# Side-chain swaps in a nanobody against a bacterial acetyltransferase

The target, a bacterial acetyltransferase: MISSSRSGLSPIKLGNNVMVAQNVQIIGGNHAFNRTDLPMMFQGEGKQGPIVIENDVWLGASCIILTGVTIGEGAIIAAGSVVTKSVEPYSIVGGNPAKLIKKRENE

The starting nanobody, numbered sequentially along its chain: QVQLVESGGGLVQSGDSLRLSCTASGRISDFLAVGWYRQAPGKRRELVADIIINGRTHYADSVKGRFTISRDNTKDTVYLQMNSLKPEDTAVYYCNALTESGSEDYWGKGTQVTVSS

Predicted complex (target, then binder):
């Protein structure tokens, strides 16, 4: 299951042959919270951008993909990861925040 | 806890073939990557070939066209077919499996491959 935390604001582009495991969350936007004089819900839009998941990507169970990242072709997102930055093609990343575990050469 | 057991190593002559096997005590389809590393005396351990969870394979440049990795998920076994062996392929070959979360690897004890000229 893929779910978004903001409806309609950040486009999500999925390439071909993307494998999505259980409970994957794709977070379309963040609230702005750099003003302490307003409740969080009334502060404007935070960081936004398209979420792009290229061809042949594997999204591991319970991983979370934040707004504005591109997950490059052939990348593997390990189970339980929180992806806060774009992932280079053919990389295996994991953890919270996700870090490079292994890099593969392009085919 | 998963155990990896290698077999199929030995002494062969240049140009010969060998097939290595690695059998896991758990399901190999659950790992992010399974494959083979090798370490020659005085050298760093290097990736030879692996199969990633999405089925894609990767080979070191030095073995492309000569070695083929495959797996049999019904037997939880990964194979390395090594053709046209050269003396520089002499090394201990280790099976490796990267866990689904990516937090740790499992390693076999290794199997010696020796290629004489």
């Amino acid at each position: 299951m893929i779910s978004s935390s903001r409806s309609g604001l950040s486009p999500i582009k999925l390439g071909n042959n993307v494998m999505v495991a259980q409970n994957v969350q794709i977070i379309g936007g963040n609230h702005a919270f750099n003003r302490t004089d307003l409740p969080m819900m009334f502060q404007g839009e935070g960081k936004q951008g398209p979420i792009v998941i290229e061809n042949d990507v594997w999204l591991g169970a319970s991983c979370i993909i934040l707004t504005g990242v591109t997950i490059g072709e052939g990348a593997i997102i390990a189970a339980g990861s929180v992806v806060t930055k774009s992932v280079e093609p053919y990389s295996i990343v994991g953890g919270n925040p996700a870090k490079l575990i292994k890099k593969r050469e392009n085919e | 806890q998963v155990q990896l057991v290698e077999s199929g190593g030995g002494l062969v002559q240049s140009g010969d073939s060998l097939r290595l096997s690695c059998t896991a005590s758990g399901r190999i389809s659950d790992f992010l990557a399974v494959g083979w590393y090798r370490q020659a005396p005085g050298k760093r351990r290097e990736l030879v070939a692996d199969i990633i969870i999405n089925g894609r394979t990767h080979y070191a440049d030095s073995v492309k066209g000569r070695f083929t990795i495959s797996r049999d998920n019904t037997k939880d076994t990964v194979y390395l077919q090594m053709n046209s062996l050269k003396p520089e392929d002499t090394a201990v070959y280790y099976c490796n499996a990267l866990t689904e979360s990516g937090s740790e690897d499992y390693w076999g004890k290794g199997t010696q491959v020796t290629v004489s000229s």

All structures and binding changes below were computational predictions rather than laboratory observations.

## His58Tyr and Glu100Asp

The binder's His58, in CDR2, lay against target Arg104 and Glu105. Its Glu100, in CDR3, touched target Ala79 and shared a backbone hydrogen bond with it. Predicted binding after these swaps deteriorated sharply, so the starting design remained the parent. The variant could not be placed reliably on the target, which left the cause unclear.

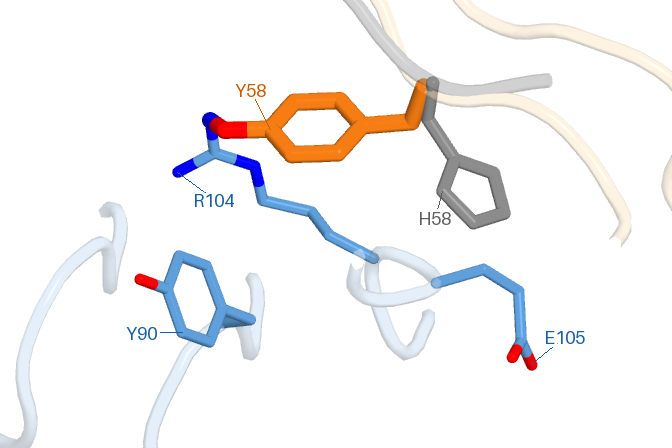
His58Tyr beside target Tyr90, Arg104 and Glu105, with the old side chain gray, the new one orange and target residues blue. Each close-up shows one of several predicted models, with close polar atoms joined by dashes; some don't hold up in repeat predictions, and the text doesn't count them.

## Ile52Asp and Ser101Thr

Ile52 in CDR2 rested on target Ile76, while Ser101 in CDR3 grazed target Ala78 and Ala79. Introduced into the parent, the pair produced a large loss in predicted binding and was dropped. No dependable pose emerged. This parent may have needed the nonpolar contact from Ile52, but neither swap was isolated.

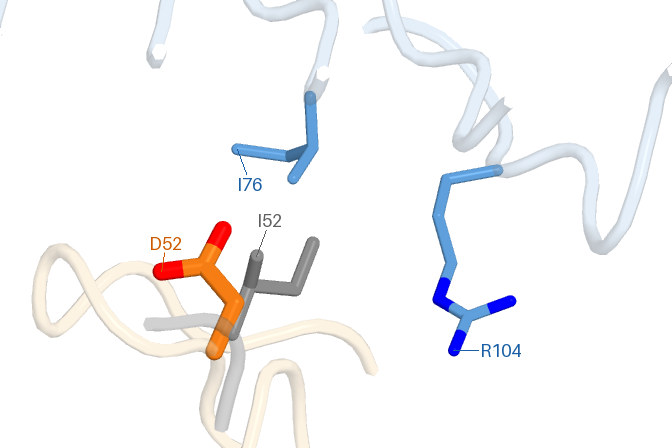
Ile52Asp, laid onto the parent's pose, near target Ile76 and Arg104.

## Leu98Asp and Ser101Ile

Both swaps fell in CDR3, where Leu98 leaned on target Ile101 and Lys102 and Ser101 sat at the interface's edge. With them, the binder was predicted to hold the target far less firmly, and the parent stayed. The new contacts were uncertain, though a carboxylate would plausibly be a poor partner for the target's isoleucine.

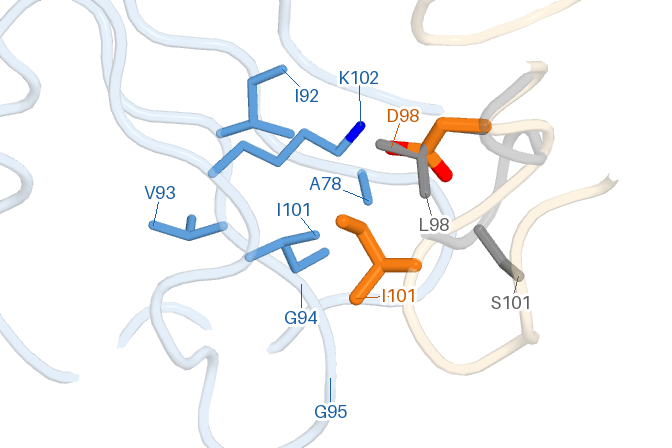
Leu98Asp and Ser101Ile on the parent's pose, near target Ala78, Ile101 and Lys102.

## Leu32Glu and Asp50Pro

Leu32 in CDR1 covered target Ile76, Ala78 and Ile92, and Asp50 in CDR2 formed a salt bridge with target Arg104. Modelled binding deteriorated, and the variant was set aside. Its pose was unresolved. Putting charge on a nonpolar patch, or giving up the acid that paired with the arginine, could each have contributed.

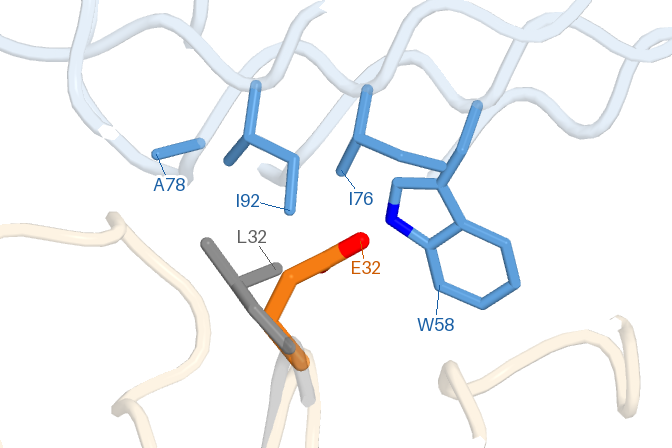
Leu32Glu on the parent's pose, near target Ile76, Ala78 and Ile92.

## Ala33Val

Ala33 in CDR1 only brushed target Arg104. Introduced into the parent, valine produced a large gain in predicted binding, and this variant became the new parent.

Val33 nestled against target Ile76 and Ile92, and the pose shifted. Binder Leu47 now met target Arg104 and made a backbone hydrogen bond to target Asn106, while binder His58 reached target Tyr90. Binder Tyr37 lost its hydrogen bond to target Lys102, and binder Glu100 its packing against target Ala79. Valine's extra methyl groups probably filled nonpolar space that alanine could not reach.

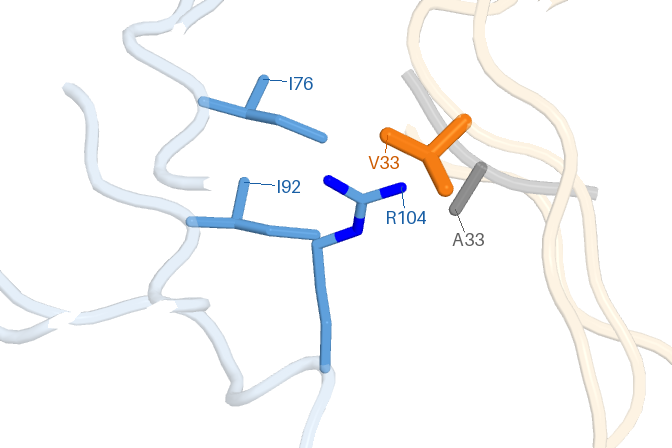
Ala33Val with target Ile76, Ile92 and Arg104.

## Ile52Asp and Asn54Pro

In CDR2, Ile52 contacted target Ile76 and Asn54 contacted target Trp58. With both swaps, the binder was predicted to hold the target more firmly, and both were carried forward.

Asp52 only skimmed target Trp58 and Ile76, whereas Pro54 lay against target Met19 and Trp58. Binder Arg56 gained contact with target Met19 and a hydrogen bond to the backbone of target Val57, and binder Glu100 regained its packing on target Ala79. Proline may have stiffened the loop in a useful shape. Ile52Asp had earlier been part of a losing pair, so its effect perhaps depended on its surroundings.

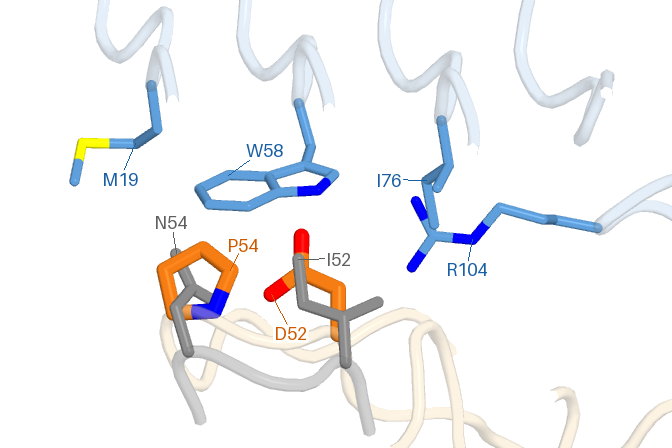
Asn54Pro and Ile52Asp with target Met19, Trp58, Ile76 and Arg104.

## Val33Ala

This swap restored alanine where the binder's Val33 touched target Ile92. Computed binding deteriorated greatly, so valine stayed. The variant had no well-defined pose. Taken with the forward swap, this suggested that nonpolar bulk here helped seat the binder, even after CDR2 had changed.

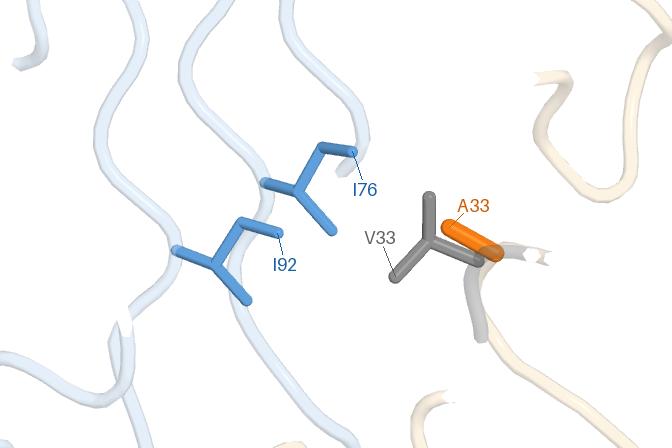
Val33Ala on the parent's pose, near target Ile76 and Ile92.

## Ile53Val, Pro54Ala and Arg56Leu

In CDR2, Ile53 touched target Trp58, and Pro54 touched target Met19 and Trp58. Binder Arg56 lay along target Met19 and Asp56 and hydrogen-bonded to the target backbone at Asn17, Asp56 and Val57. In the parent, these swaps produced a large predicted loss in binding and were discarded.

The binder moved, placing Val53 on target Trp58 and Ile76, Ala54 on target Trp58, and Leu56 on target Arg104. Some contacts formed elsewhere, but binder Leu32 left target Ile76 and binder Val33 left target Ile92. Leucine's side chain cannot donate hydrogen bonds, which, along with its trimmed neighbours, may have loosened the loop.

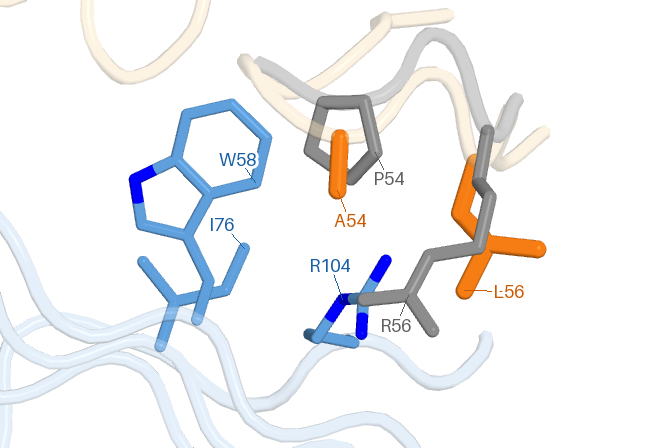
Arg56Leu and Pro54Ala near target Trp58, Ile76 and Arg104, with the parent laid onto the new pose.

## His58Phe and Glu100Gln

Binder His58 touched target Tyr90 and Arg104 and hydrogen-bonded to the latter's backbone, while binder Glu100 sat against target Ala79. With these swaps, the modelled binder held the target less firmly, and the parent was kept.

Phe58 contacted target Tyr90, Arg104 and Glu105 without the hydrogen bond, and Gln100 kept only the backbone bond to target Ala79. Losing histidine's polar ring nitrogens was a plausible cause, although the swaps were not separated.

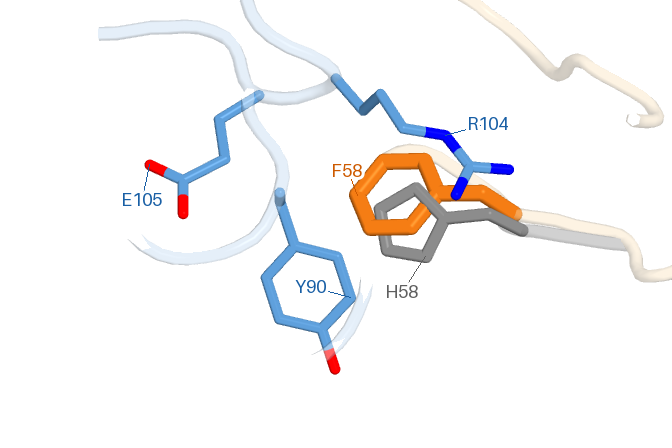
His58Phe with target Tyr90, Arg104 and Glu105.

## Leu32Asp, Ile53Val and Ser101Asn

On the binder, Leu32 covered target Ile76 and Ala78, Ile53 met target Trp58, and Ser101 made only glancing contact. Predicted binding deteriorated steeply, and nothing was retained. No trustworthy pose was found. As with Leu32Glu, the cost of stripping water from an acid beside nonpolar residues was one possible reason.

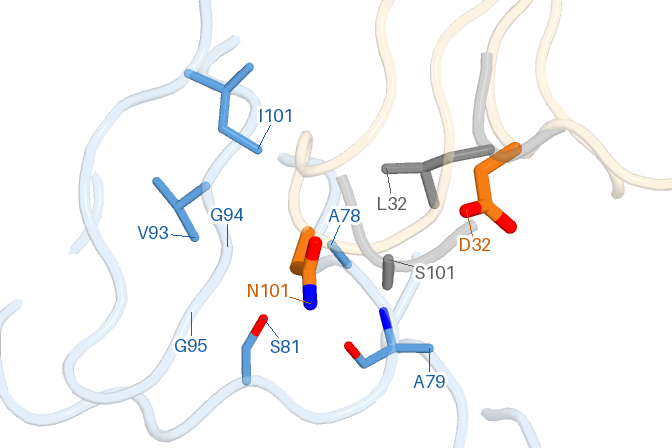
Leu32Asp and Ser101Asn on the parent's pose, near target Ala78, Ala79 and Gly94.

## Asp50Glu and Pro54Leu

In CDR2, Asp50 paired with target Arg104, and Pro54 rested on target Met19 and Trp58. Introduced into the parent, the swaps produced a large computed loss in binding and were rejected. The pose was uncertain. The longer acid might have misaligned the salt bridge, or leucine might have relaxed a turn that proline had held.

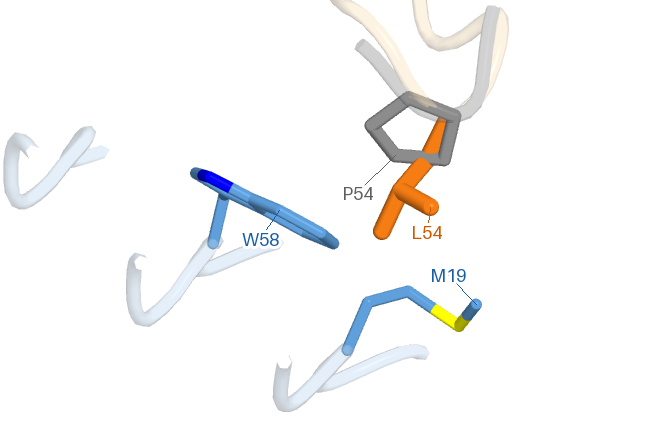
Pro54Leu on the parent's pose, near target Met19 and Trp58.

## Arg56Trp, Asn96Ser and Leu98Tyr

Binder Arg56 bonded to the target backbone. In CDR3, Asn96 hydrogen-bonded to target Lys102 and Leu98 touched target Ile101. With these swaps, the binder was expected to hold the target much less firmly, leaving the parent unchanged. Without a reliable pose, lost hydrogen bonds and crowding by the aromatic rings remained only conjectures.

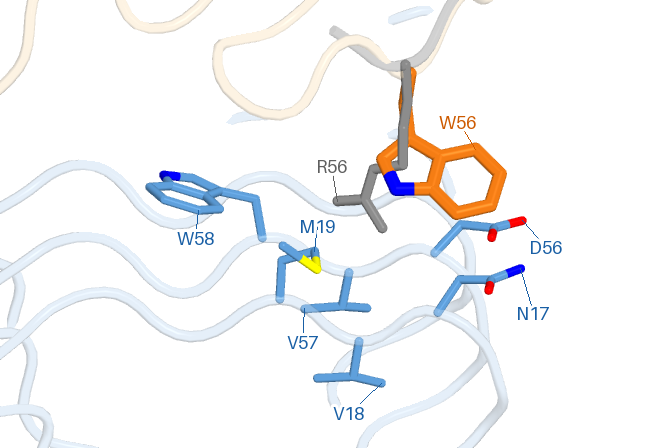
Arg56Trp on the parent's pose, near target Asn17, Met19, Asp56 and Val57.

## Ser101Thr

The binder's Ser101 lightly touched target Ala78 and Ala79. Predicted binding after the swap remained comparable, and serine was kept. Thr101 grazed the same residues and target Gly94, so its extra methyl group probably buried little surface. This made it a less likely cause of the earlier loss alongside Ile52Asp, though the parent had since changed.

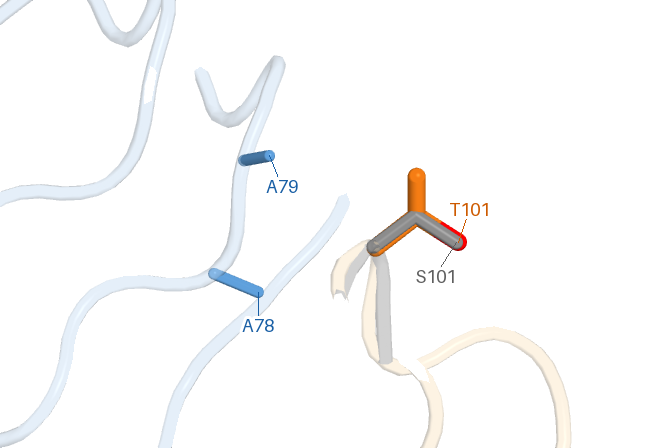
Ser101Thr with target Ala78 and Ala79.

## Ile53Tyr, Glu100Gln and Asp105Glu

Ile53 in CDR2 contacted target Trp58. In CDR3, Glu100 engaged target Ala79, and Asp105 formed a salt bridge with target Lys102. Introduced together, the swaps produced a gain in predicted binding, and the variant became the parent.

The binder's Tyr53 lay against target Trp58, its Gln100 kept just the backbone bond, and its Glu105 preserved the salt bridge. Framework Tyr37 recovered its hydrogen bond to target Lys102. An aromatic ring may have suited the tryptophan's broad face, or the longer acid may have repositioned the lysine, but no single swap could be credited.

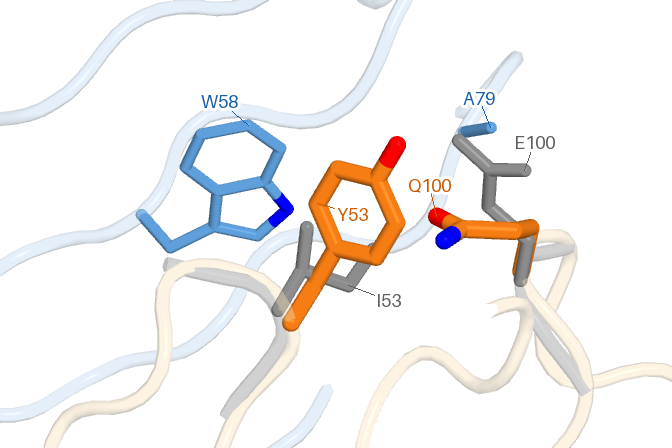
Glu100Gln and Ile53Tyr with target Trp58 and Ala79.

## Leu32Lys, Arg56Tyr and Ser101Lys

The binder's Leu32 still covered target Ile76 and Ala78, its Arg56 bonded to the target backbone, and its Ser101 remained peripheral. With these swaps, it was predicted to hold the target far less firmly, and the parent stood. The variant's placement was unclear. Positive charge at position 32 perhaps fitted no better than negative, and tyrosine was unlikely to reproduce arginine's hydrogen bonds.

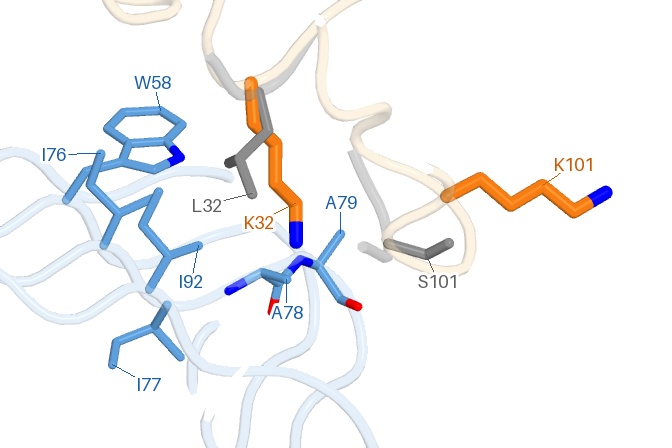
Leu32Lys and Ser101Lys on the parent's pose, near target Ile76, Ala78 and Ala79.

## Gly102Arg

Gly102 in CDR3 just reached target Ala78 and Ile101. Modelled binding after the swap deteriorated severely, so glycine stayed. Arg102 found no lasting partner on the target. Binder Leu98 gained contact with target Lys102, but binder Gln100 lost its backbone bond to target Ala79. Glycine can adopt backbone angles that other residues resist, and the loop may have needed that freedom.

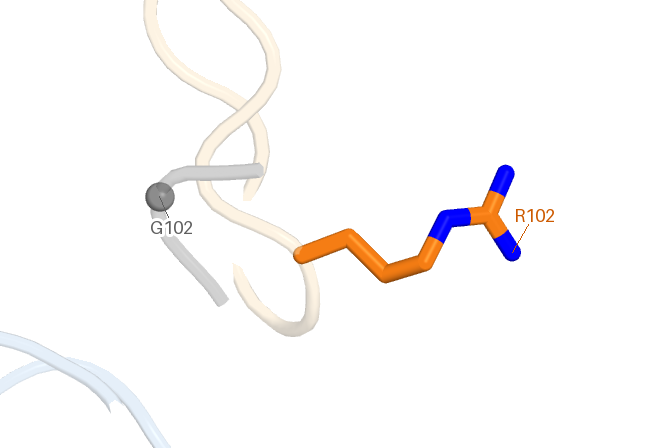
Gly102Arg, with the parent laid onto the new pose.

## What the target wants from a binder

The best design carried Ala33Val, Ile52Asp, Ile53Tyr, Asn54Pro, Glu100Gln and Asp105Glu. It had a confidently modelled interface and was predicted to bind far better than the starting nanobody.

Its sequence: QVQLVESGGGLVQSGDSLRLSCTASGRISDFLVVGWYRQAPGKRRELVADIDYPGRTHYADSVKGRFTISRDNTKDTVYLQMNSLKPEDTAVYYCNALTQSGSEEYWGKGTQVTVSS

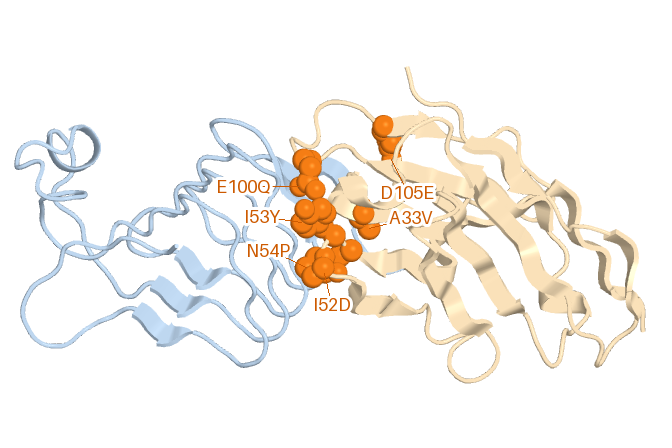
The final complex, with the target pale blue, the binder pale orange and side chains that differ from the start as orange spheres.

The predictions favored nonpolar side chains over target Ile76, Ala78 and Ile92, supplied by binder Leu32 and Val33. Valine had the clearest support, having been tested alone in both directions. The favored design also set binder Tyr53 and Pro54 against target Trp58, and binder Leu98 against target Ile101.

Around this packing, the predictions favored specific polar partners: binder Arg56 and His58 for the target backbone, binder Asp50 for target Arg104, and binder Tyr37, Asn96 and Glu105 for target Lys102. Binder position 100 bonded to target Ala79 through its backbone, whether it held glutamate or glutamine.

On the binder, the predictions argued most directly against alanine at 33 and arginine at 102. Combined swaps also cautioned, less conclusively, against charge at 32 or 98 and against replacing Asp50, Pro54, Arg56 or His58.